# Nanobody mutations against a winged helix-turn-helix protein

The target is a winged helix-turn-helix domain-containing protein from Eubacteriales, possibly a single domain of it.

Target sequence: MFGPLILYPERRSAVLNNTPLSLTPTEFDFLTYLVEHQDRAVSRDELLKNLWQYNWQADTRAADDLVKRLRRKLRECKSSVRIETVWGFGFRLEKESVS

Starting nanobody, numbered sequentially along the chain: QVQLVESGGGLVQPGGSLRLSCAASGSISSPYVMGWYRQAPGKQRELVAHIGIYGSTNYADSVKGRFTISRDNAKNTVYLQMNSLKPEDTAVYYCNEERVIVFGPDGSYEESPDSWGQGTQVTVSS

Predicted complex (target, then binder):
Amino acid sequence: MFGPLILYPERRSAVLNNTPLSLTPTEFDFLTYLVEHQDRAVSRDELLKNLWQYNWQADTRAADDLVKRLRRKLRECKSSVRIETVWGFGFRLEKESVS
Amino acid sequence: QVQLVESGGGLVQPGGSLRLSCAASGSISSPYVMGWYRQAPGKQRELVAHIGIYGSTNYADSVKGRFTISRDNAKNTVYLQMNSLKPEDTAVYYCNEERVIVFGPDGSYEESPDSWGQGTQVTVSS
Repeated sequence: MFGPLILYPERRSAVLNNTPLSLTPTEFDFLTYLVEHQDRAVSRDELLKNLWQYNWQADTRAADDLVKRLRRKLRECKSSVRIETVWGFGFRLEKESVS
Repeated sequence: QVQLVESGGGLVQPGGSLRLSCAASGSISSPYVMGWYRQAPGKQRELVAHIGIYGSTNYADSVKGRFTISRDNAKNTVYLQMNSLKPEDTAVYYCNEERVIVFGPDGSYEESPDSWGQGTQVTVSS
């Protein structure tokens, strides 16, 4: 059985399945933002504004590259939590069904 | 609402011992991070000890070997055993629960707020 994803915002650290998840500060902030808004999809513009203050807006590849790295780290820890691309919009958290 | 209540402070002679307690109400389930901080008059609040979700501990260098943090999850209480007390340990001691976000495998979401107690005075004097 998989354990929860636990986030410690003050220390920018995360634990998944009782194992520390090695994240850069930006990866942590991105994951935390999605978790805090887990009830909806979050647009790329909203993420860029809140995480990079639009300083990198001209190149949306930064967000996509970060998601790619974060997805890999989640897979390596056998996460039940996945980041879903909402085509043409942005990203959201999706959980795997326990069936 | 989450509340933290410290107890166990007091006046003690150098070399003495005290045991501080911090009882939490309304905290999220088992996985939480609790810590003890202290603030002497005219100084900034500093970390003394904290205990992580799986029982790992961390101590300020000034208290290593003398203080021990522990937790009783059944009572939602964190303890600070203070031995070999020195006048330099004189301060108001505060309990803290860090903000924690828990996202479960079933998609459940739970969040504890960052919380502080009112403090308990520890005075070490001859």

Every structure and every effect on binding described here comes from computational prediction, and none has been measured.

## R99→F

Q: The starting nanobody is the first working design. What does R99→F in CDR3 do to it?

A: The design ranks far lower and is set aside. The binder's R99 lies against target P9 and forms a salt bridge with target E36, both in helices. With phenylalanine, no reliable complex is predicted. An aromatic ring cannot pair with a carboxylate, which suggests that the positive charge matters.

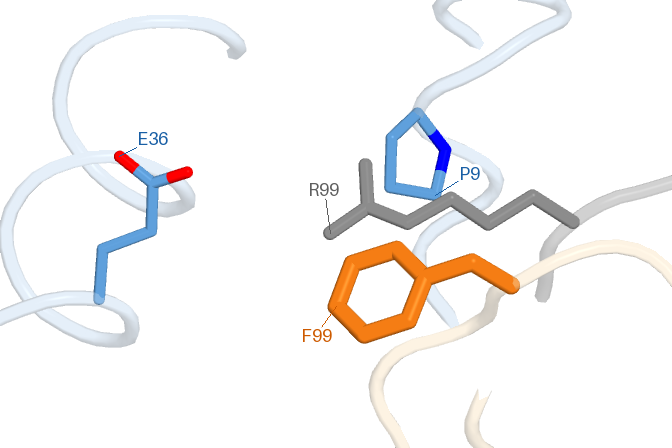
R99→F near target P9 and E36, with the old side chain gray, the new one orange and target residues blue. These views use one predicted model apiece and draw its polar contacts as dashes; the text counts only contacts that most of the models share.

## V33→S and F103→A

Q: How do V33→S in CDR1 and F103→A in CDR3 fare together?

A: They score far below the working design and are dropped. Binder V33 rests on target Y8 and R11, while F103 pairs its backbone with target L5 and covers V35, Q38, V81 and L93. The variant has no dependable pose. Both mutations remove nonpolar surface, and either could be responsible.

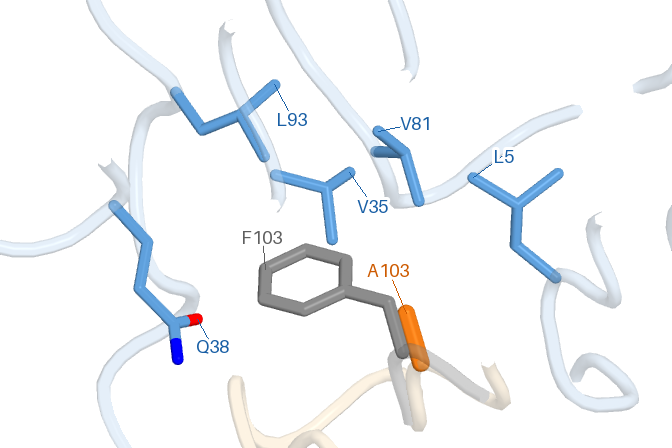
F103→A beside target L5, V35, Q38, V81 and L93.

## F103→L, G107→M and D114→L

Q: What comes of F103→L, G107→M and D114→L, all in CDR3?

A: This design ranks higher and becomes the working design. Binder L103 keeps the backbone bond to target L5 and sits against L5, V35 and V81. Where glycine only grazed the target, M107 reaches Q38, V81, L93, E94 and K95, with a backbone hydrogen bond to Q38.

L114 has no lasting contact, but it removes a negative charge near target E10. Binder P105 also gains a backbone hydrogen bond to target S80. Wider coverage and less repulsion are both plausible causes, and the three mutations share the credit.

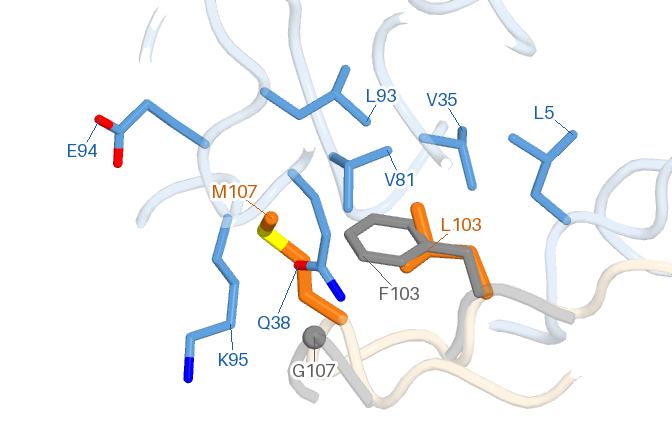
F103→L and G107→M among target L5, V35, Q38, V81, L93, E94 and K95.

## I101→V and L103→F

Q: What is the effect of I101→V with L103→F in CDR3?

A: The pair is expected to hurt greatly and is not kept. Binder V101 retains the backbone bond to target L7, but the shorter side chain no longer reaches E36. F103 adds target Q38 and L93, which M107 already covers. The pose shifts, and binder V33 and I53 leave target Y8. Crowding or the shortened side chain may be behind this.

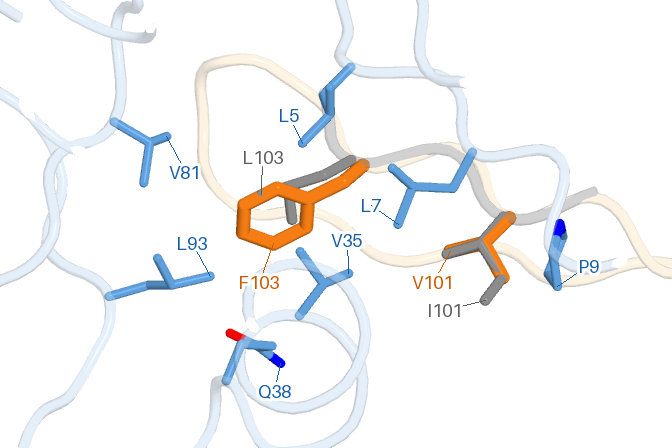
L103→F and I101→V with target L5, L7, P9, V35, Q38, V81 and L93.

## I53→F

Q: How does I53→F in CDR2 compare?

A: It ranks about level, so I53 stays. The isoleucine touches target Y8, whereas phenylalanine finds no stable partner. Elsewhere, binder P31 picks up target I6 and binder I101 picks up target P9, perhaps offsetting the loss.

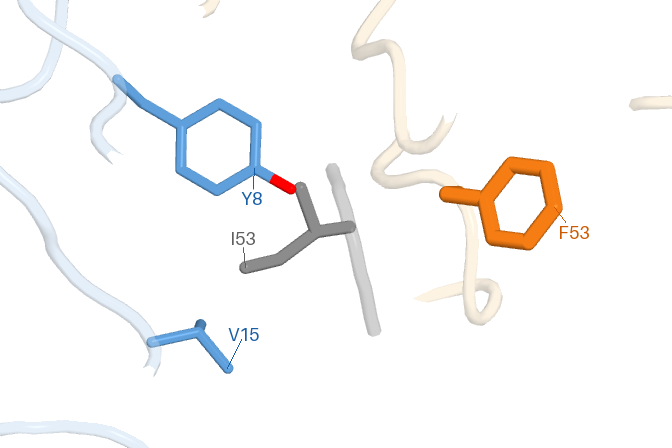
I53→F near target Y8 and V15.

## V33→D, R99→Y and V102→I

Q: What happens with V33→D in CDR1 plus R99→Y and V102→I in CDR3?

A: The design falls far below the working design and is discarded. The original residues meet target Y8, P9 with E36, and I6, respectively, but the variant cannot be placed reliably. Tyrosine cannot form the E36 salt bridge, and replacing R99 with an aromatic residue was costly on its own. Burying an aspartate against target Y8 could add to the penalty.

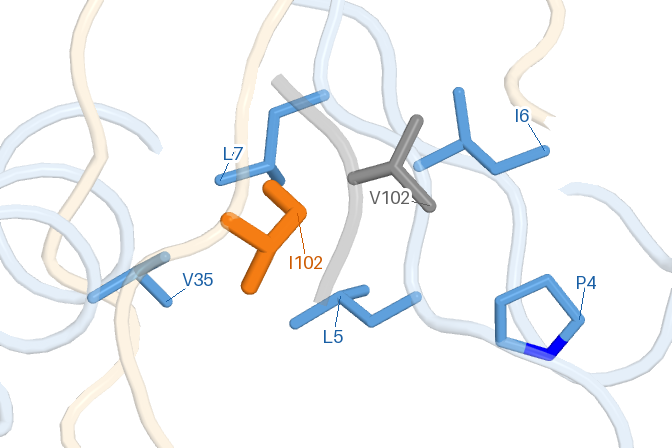
V102→I, with the variant laid onto the earlier design's pose, near target P4, L5, I6, L7 and V35.

## S30→H and Y109→N

Q: Where do S30→H in CDR1 and Y109→N in CDR3 leave the design?

A: It ranks much lower, and neither mutation is kept. Binder position 30 has no regular contact before or after. Y109 leans on target V35, but the smaller, polar asparagine only brushes V35 and Q38, and binder P105 loses its bond to target S80. The tyrosine may help hold CDR3 in place, though its effect is not isolated.

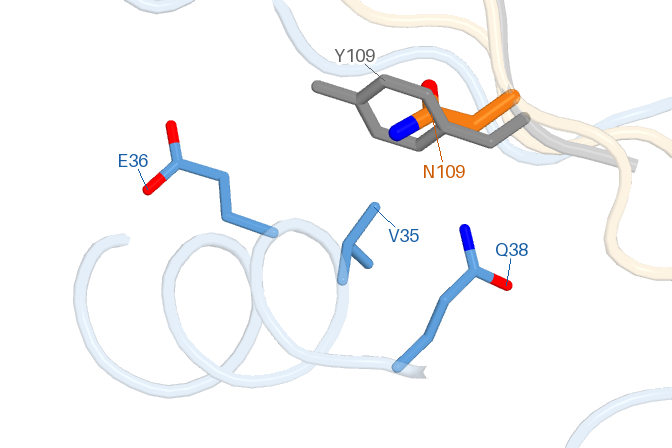
Y109→N beside target V35, E36 and Q38.

## L114→T

Q: What does L114→T in CDR3 do on its own?

A: It is expected to help, and T114 joins the working design. Neither residue holds a steady contact with the target in this comparison, so the contacts do not explain the gain. A small polar side chain may simply suit an exposed position better than leucine.

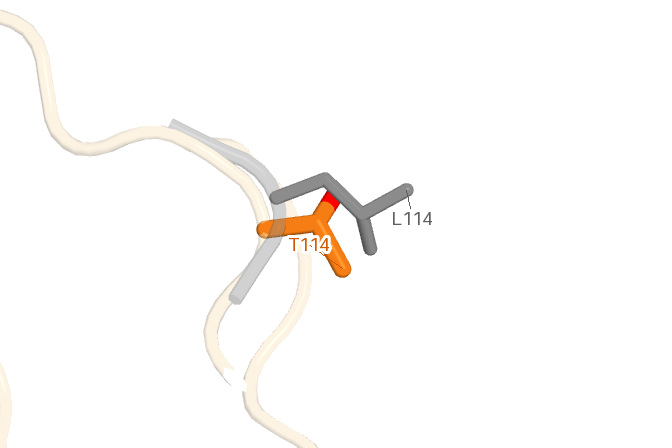
L114→T, with no target residue close enough to be drawn.

## H50→E and Y109→H

Q: How does H50→E in CDR2 fare alongside Y109→H in CDR3?

A: The combination scores far below the working design and is rejected. Binder H50 packs against and hydrogen-bonds to target R11, and glutamate trades this for a salt bridge. H109 only skims target V35 and Q38. Binder E98 and E111 also end up near target E10 and E36, respectively, where like charges repel. The new salt bridge apparently cannot make up for the other changes.

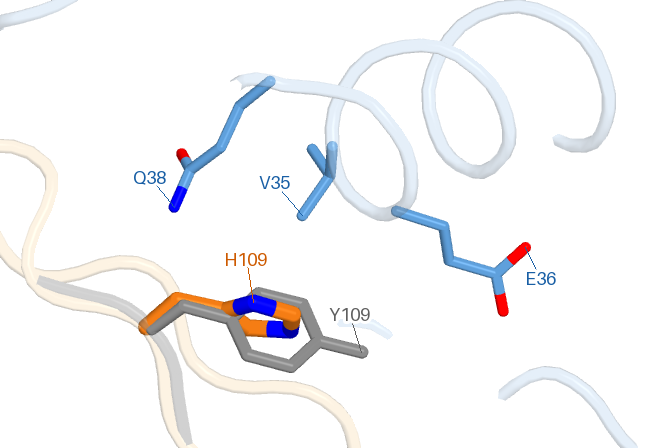
Y109→H beside target V35, E36 and Q38.

## S30→V and Y32→K

Q: What follows from S30→V and Y32→K in CDR1?

A: The design ranks higher, and both mutations are carried forward. Unlike serine, binder V30 settles against target I6, a nonpolar strand residue that binder S29 now releases. Position 32 has no lasting contact either way. The gain comes despite binder V33 leaving target Y8 and binder E98 lying near target E10. Valine against isoleucine is a plausible cause, but the lysine may contribute.

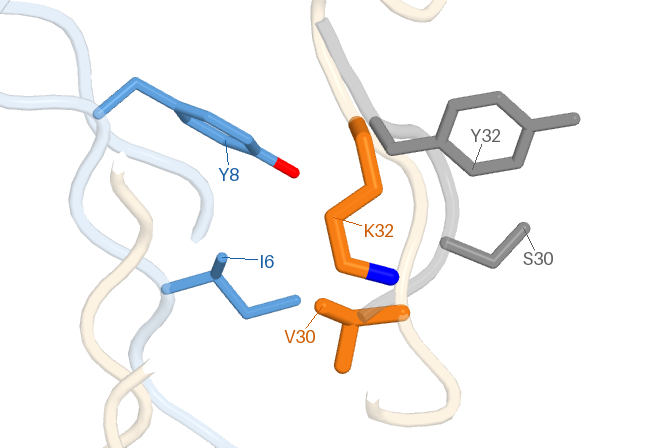
S30→V and Y32→K near target I6 and Y8.

## I53→T

Q: How does I53→T in CDR2 rank?

A: It ranks lower, so isoleucine remains. Both residues touch target Y8, and the contacts alone do not account for the drop. Since phenylalanine was tolerated without touching Y8, the position may prefer a larger nonpolar side chain to a small polar one.

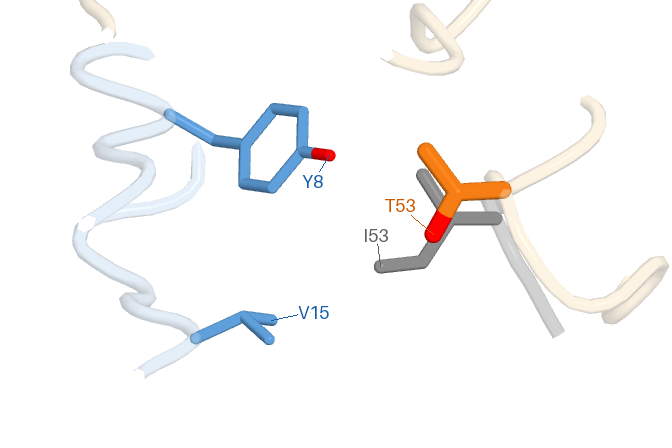
I53→T near target Y8 and V15.

## R99→K and T114→F

Q: What is predicted for R99→K with T114→F in CDR3?

A: The pair is expected to hurt and is left out. Binder K99 preserves the contact with target P9 and the salt bridge to E36, and adds a backbone bond to E10. T114, which hydrogen-bonds to target E10 in the current working design, gives way to a ring that merely rests there. Binder H50 also loses target R11. These lost polar contacts may explain the drop, though neither mutation can be singled out.

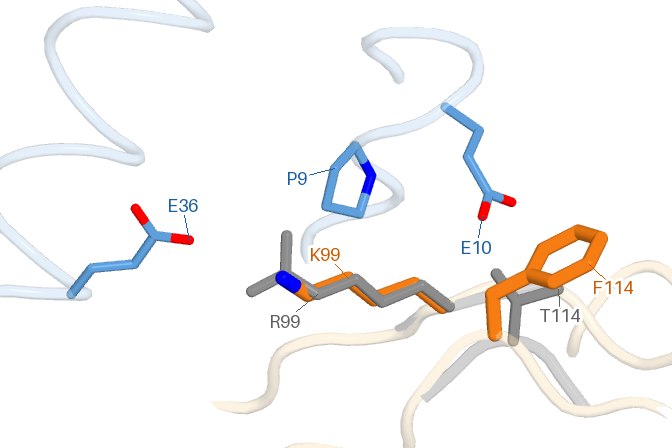
R99→K and T114→F with target P9, E10 and E36.

## L103→F and G104→M

Q: How do the neighboring CDR3 mutations L103→F and G104→M compare with the working design?

A: They score below it and are not adopted. Binder F103 extends to target Q38 and L93, and M104 lies on target P4, which glycine hardly reached. However, binder M107 loses target Q38, and binder P105 loses its bond to target S80. The added bulk may displace existing contacts, or the loop may need glycine's flexibility.

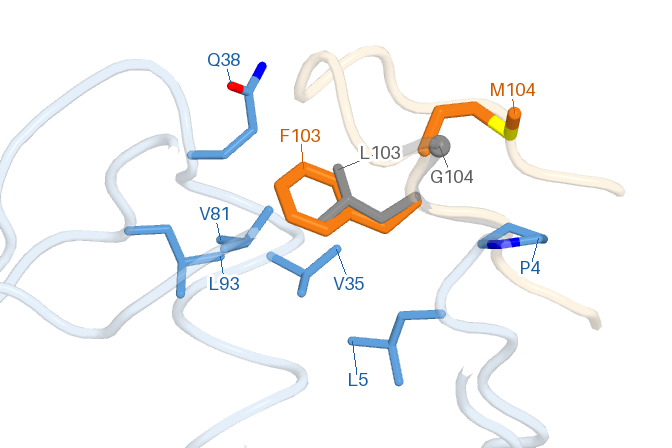
L103→F and G104→M with target P4, L5, V35, Q38, V81 and L93.

## R99→S, L103→K and G104→L

Q: What do R99→S, L103→K and G104→L do to CDR3?

A: The design ranks far lower and is set aside, with no trustworthy pose predicted. Serine cannot form the salt bridge to target E36, lysine puts a charge where leucine met target L5, V35 and V81, and L104 replaces a flexible glycine near target P4. Any of these could disrupt the interface.

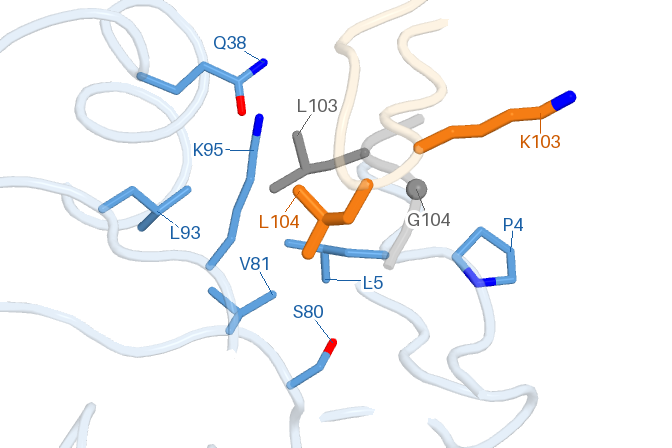
L103→K and G104→L near target P4, L5, Q38, S80, V81, L93 and K95.

## T114→H

Q: What is the outcome of T114→H in CDR3?

A: It scores about the same, and T114 stays. Histidine hydrogen-bonds to target E10 as threonine does, and binder R99 adds a backbone bond to E10. Either hydrogen-bond donor seems to suit this acidic neighbor.

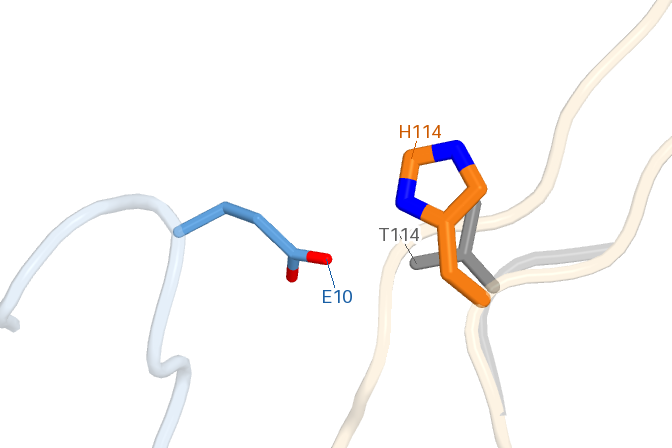
T114→H beside target E10.

## L103→F and M107→G

Q: What happens when L103→F and M107→G restore two starting residues in CDR3?

A: The design ranks lower, so L103 and M107 remain. Binder F103 covers target V35, Q38, V81 and L93, but G107 barely reaches Q38 and gives up methionine's contacts with V81, L93, E94 and K95. Binder P105 again loses its bond to target S80. This supports leucine and methionine as a pair, without separating their contributions.

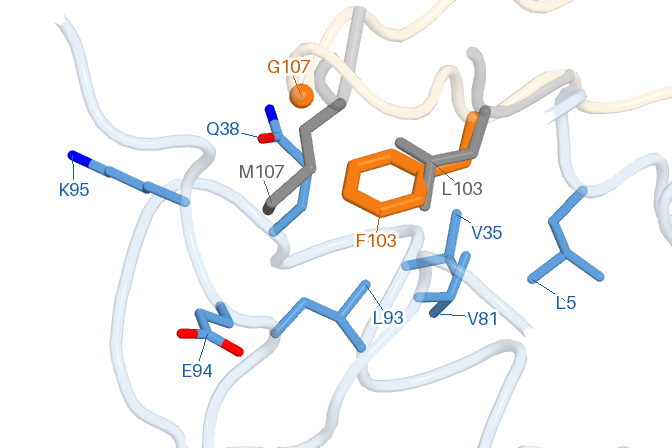
L103→F and M107→G among target L5, V35, Q38, V81, L93, E94 and K95.

## L103→Q and M107→F

Q: How does the design respond to L103→Q and M107→F in CDR3?

A: It scores far below the working design and is dropped. The pose is different: binder Q103 loses the backbone pairing with target L5, instead touching P4 and hydrogen-bonding to S80 and the F2 backbone. F107 meets only target V35 and Q38. Polar glutamine is probably a poor match for the nonpolar patch, and a rigid ring may not fit where methionine does.

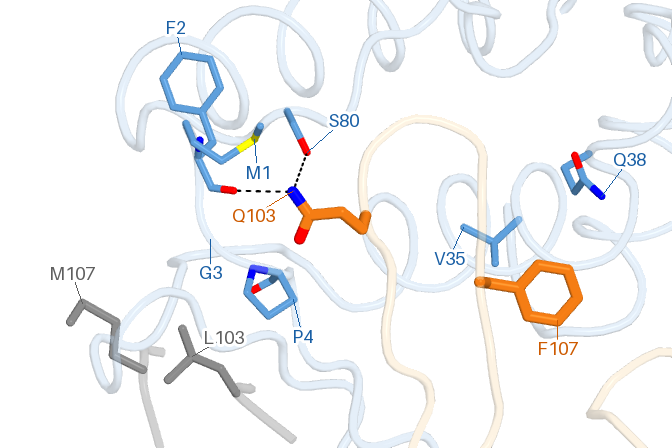
L103→Q and M107→F, with the old binder laid onto the new pose, near target M1, F2, G3, P4, V35, Q38 and S80.

## The best design and what the target favors

The best design carries S30→V, Y32→K, F103→L, G107→M and D114→T. It ranks far higher than the starting nanobody, and its interface is predicted with confidence.

Final sequence: QVQLVESGGGLVQPGGSLRLSCAASGSISVPKVMGWYRQAPGKQRELVAHIGIYGSTNYADSVKGRFTISRDNAKNTVYLQMNSLKPEDTAVYYCNEERVIVLGPDMSYEESPTSWGQGTQVTVSS

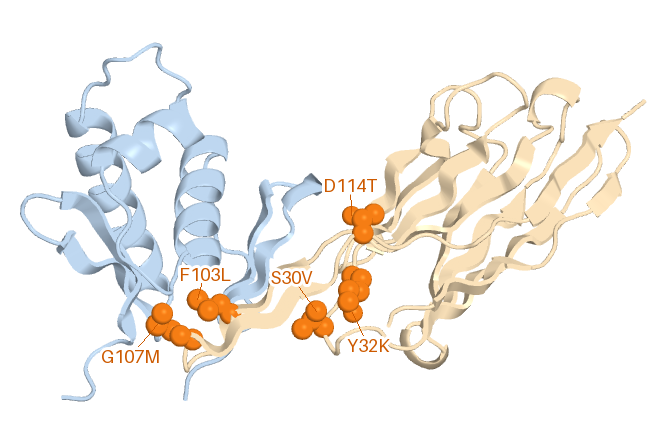
The whole final complex, with the target pale blue, the binder pale orange and side chains that differ from the start as orange spheres.

The predictions favor a CDR3 that runs along the target's strand, with binder I101 and L103 pairing their backbones with target L7 and L5. Leucine at 103 and methionine at 107 together cover the patch around target V35, V81 and L93. Binder Y109 adds a ring against V35, and P105 bonds to target S80.

At the target's charged helical residues, the favored partners are binder R99 for E36, binder H50 and E98 for R11, and a hydrogen-bond donor such as threonine or histidine at 114 for E10. Nonpolar binder residues suit the target's strand, with V30 on I6, and I53 and V100 on Y8.

The predictions argue against removing the positive charge at binder position 99 or placing threonine at 53. On evidence from combined mutations only, they also disfavor small or polar residues at 33 and 103, phenylalanine at 103 alongside M107, bulk at 104, and smaller polar replacements for Y109.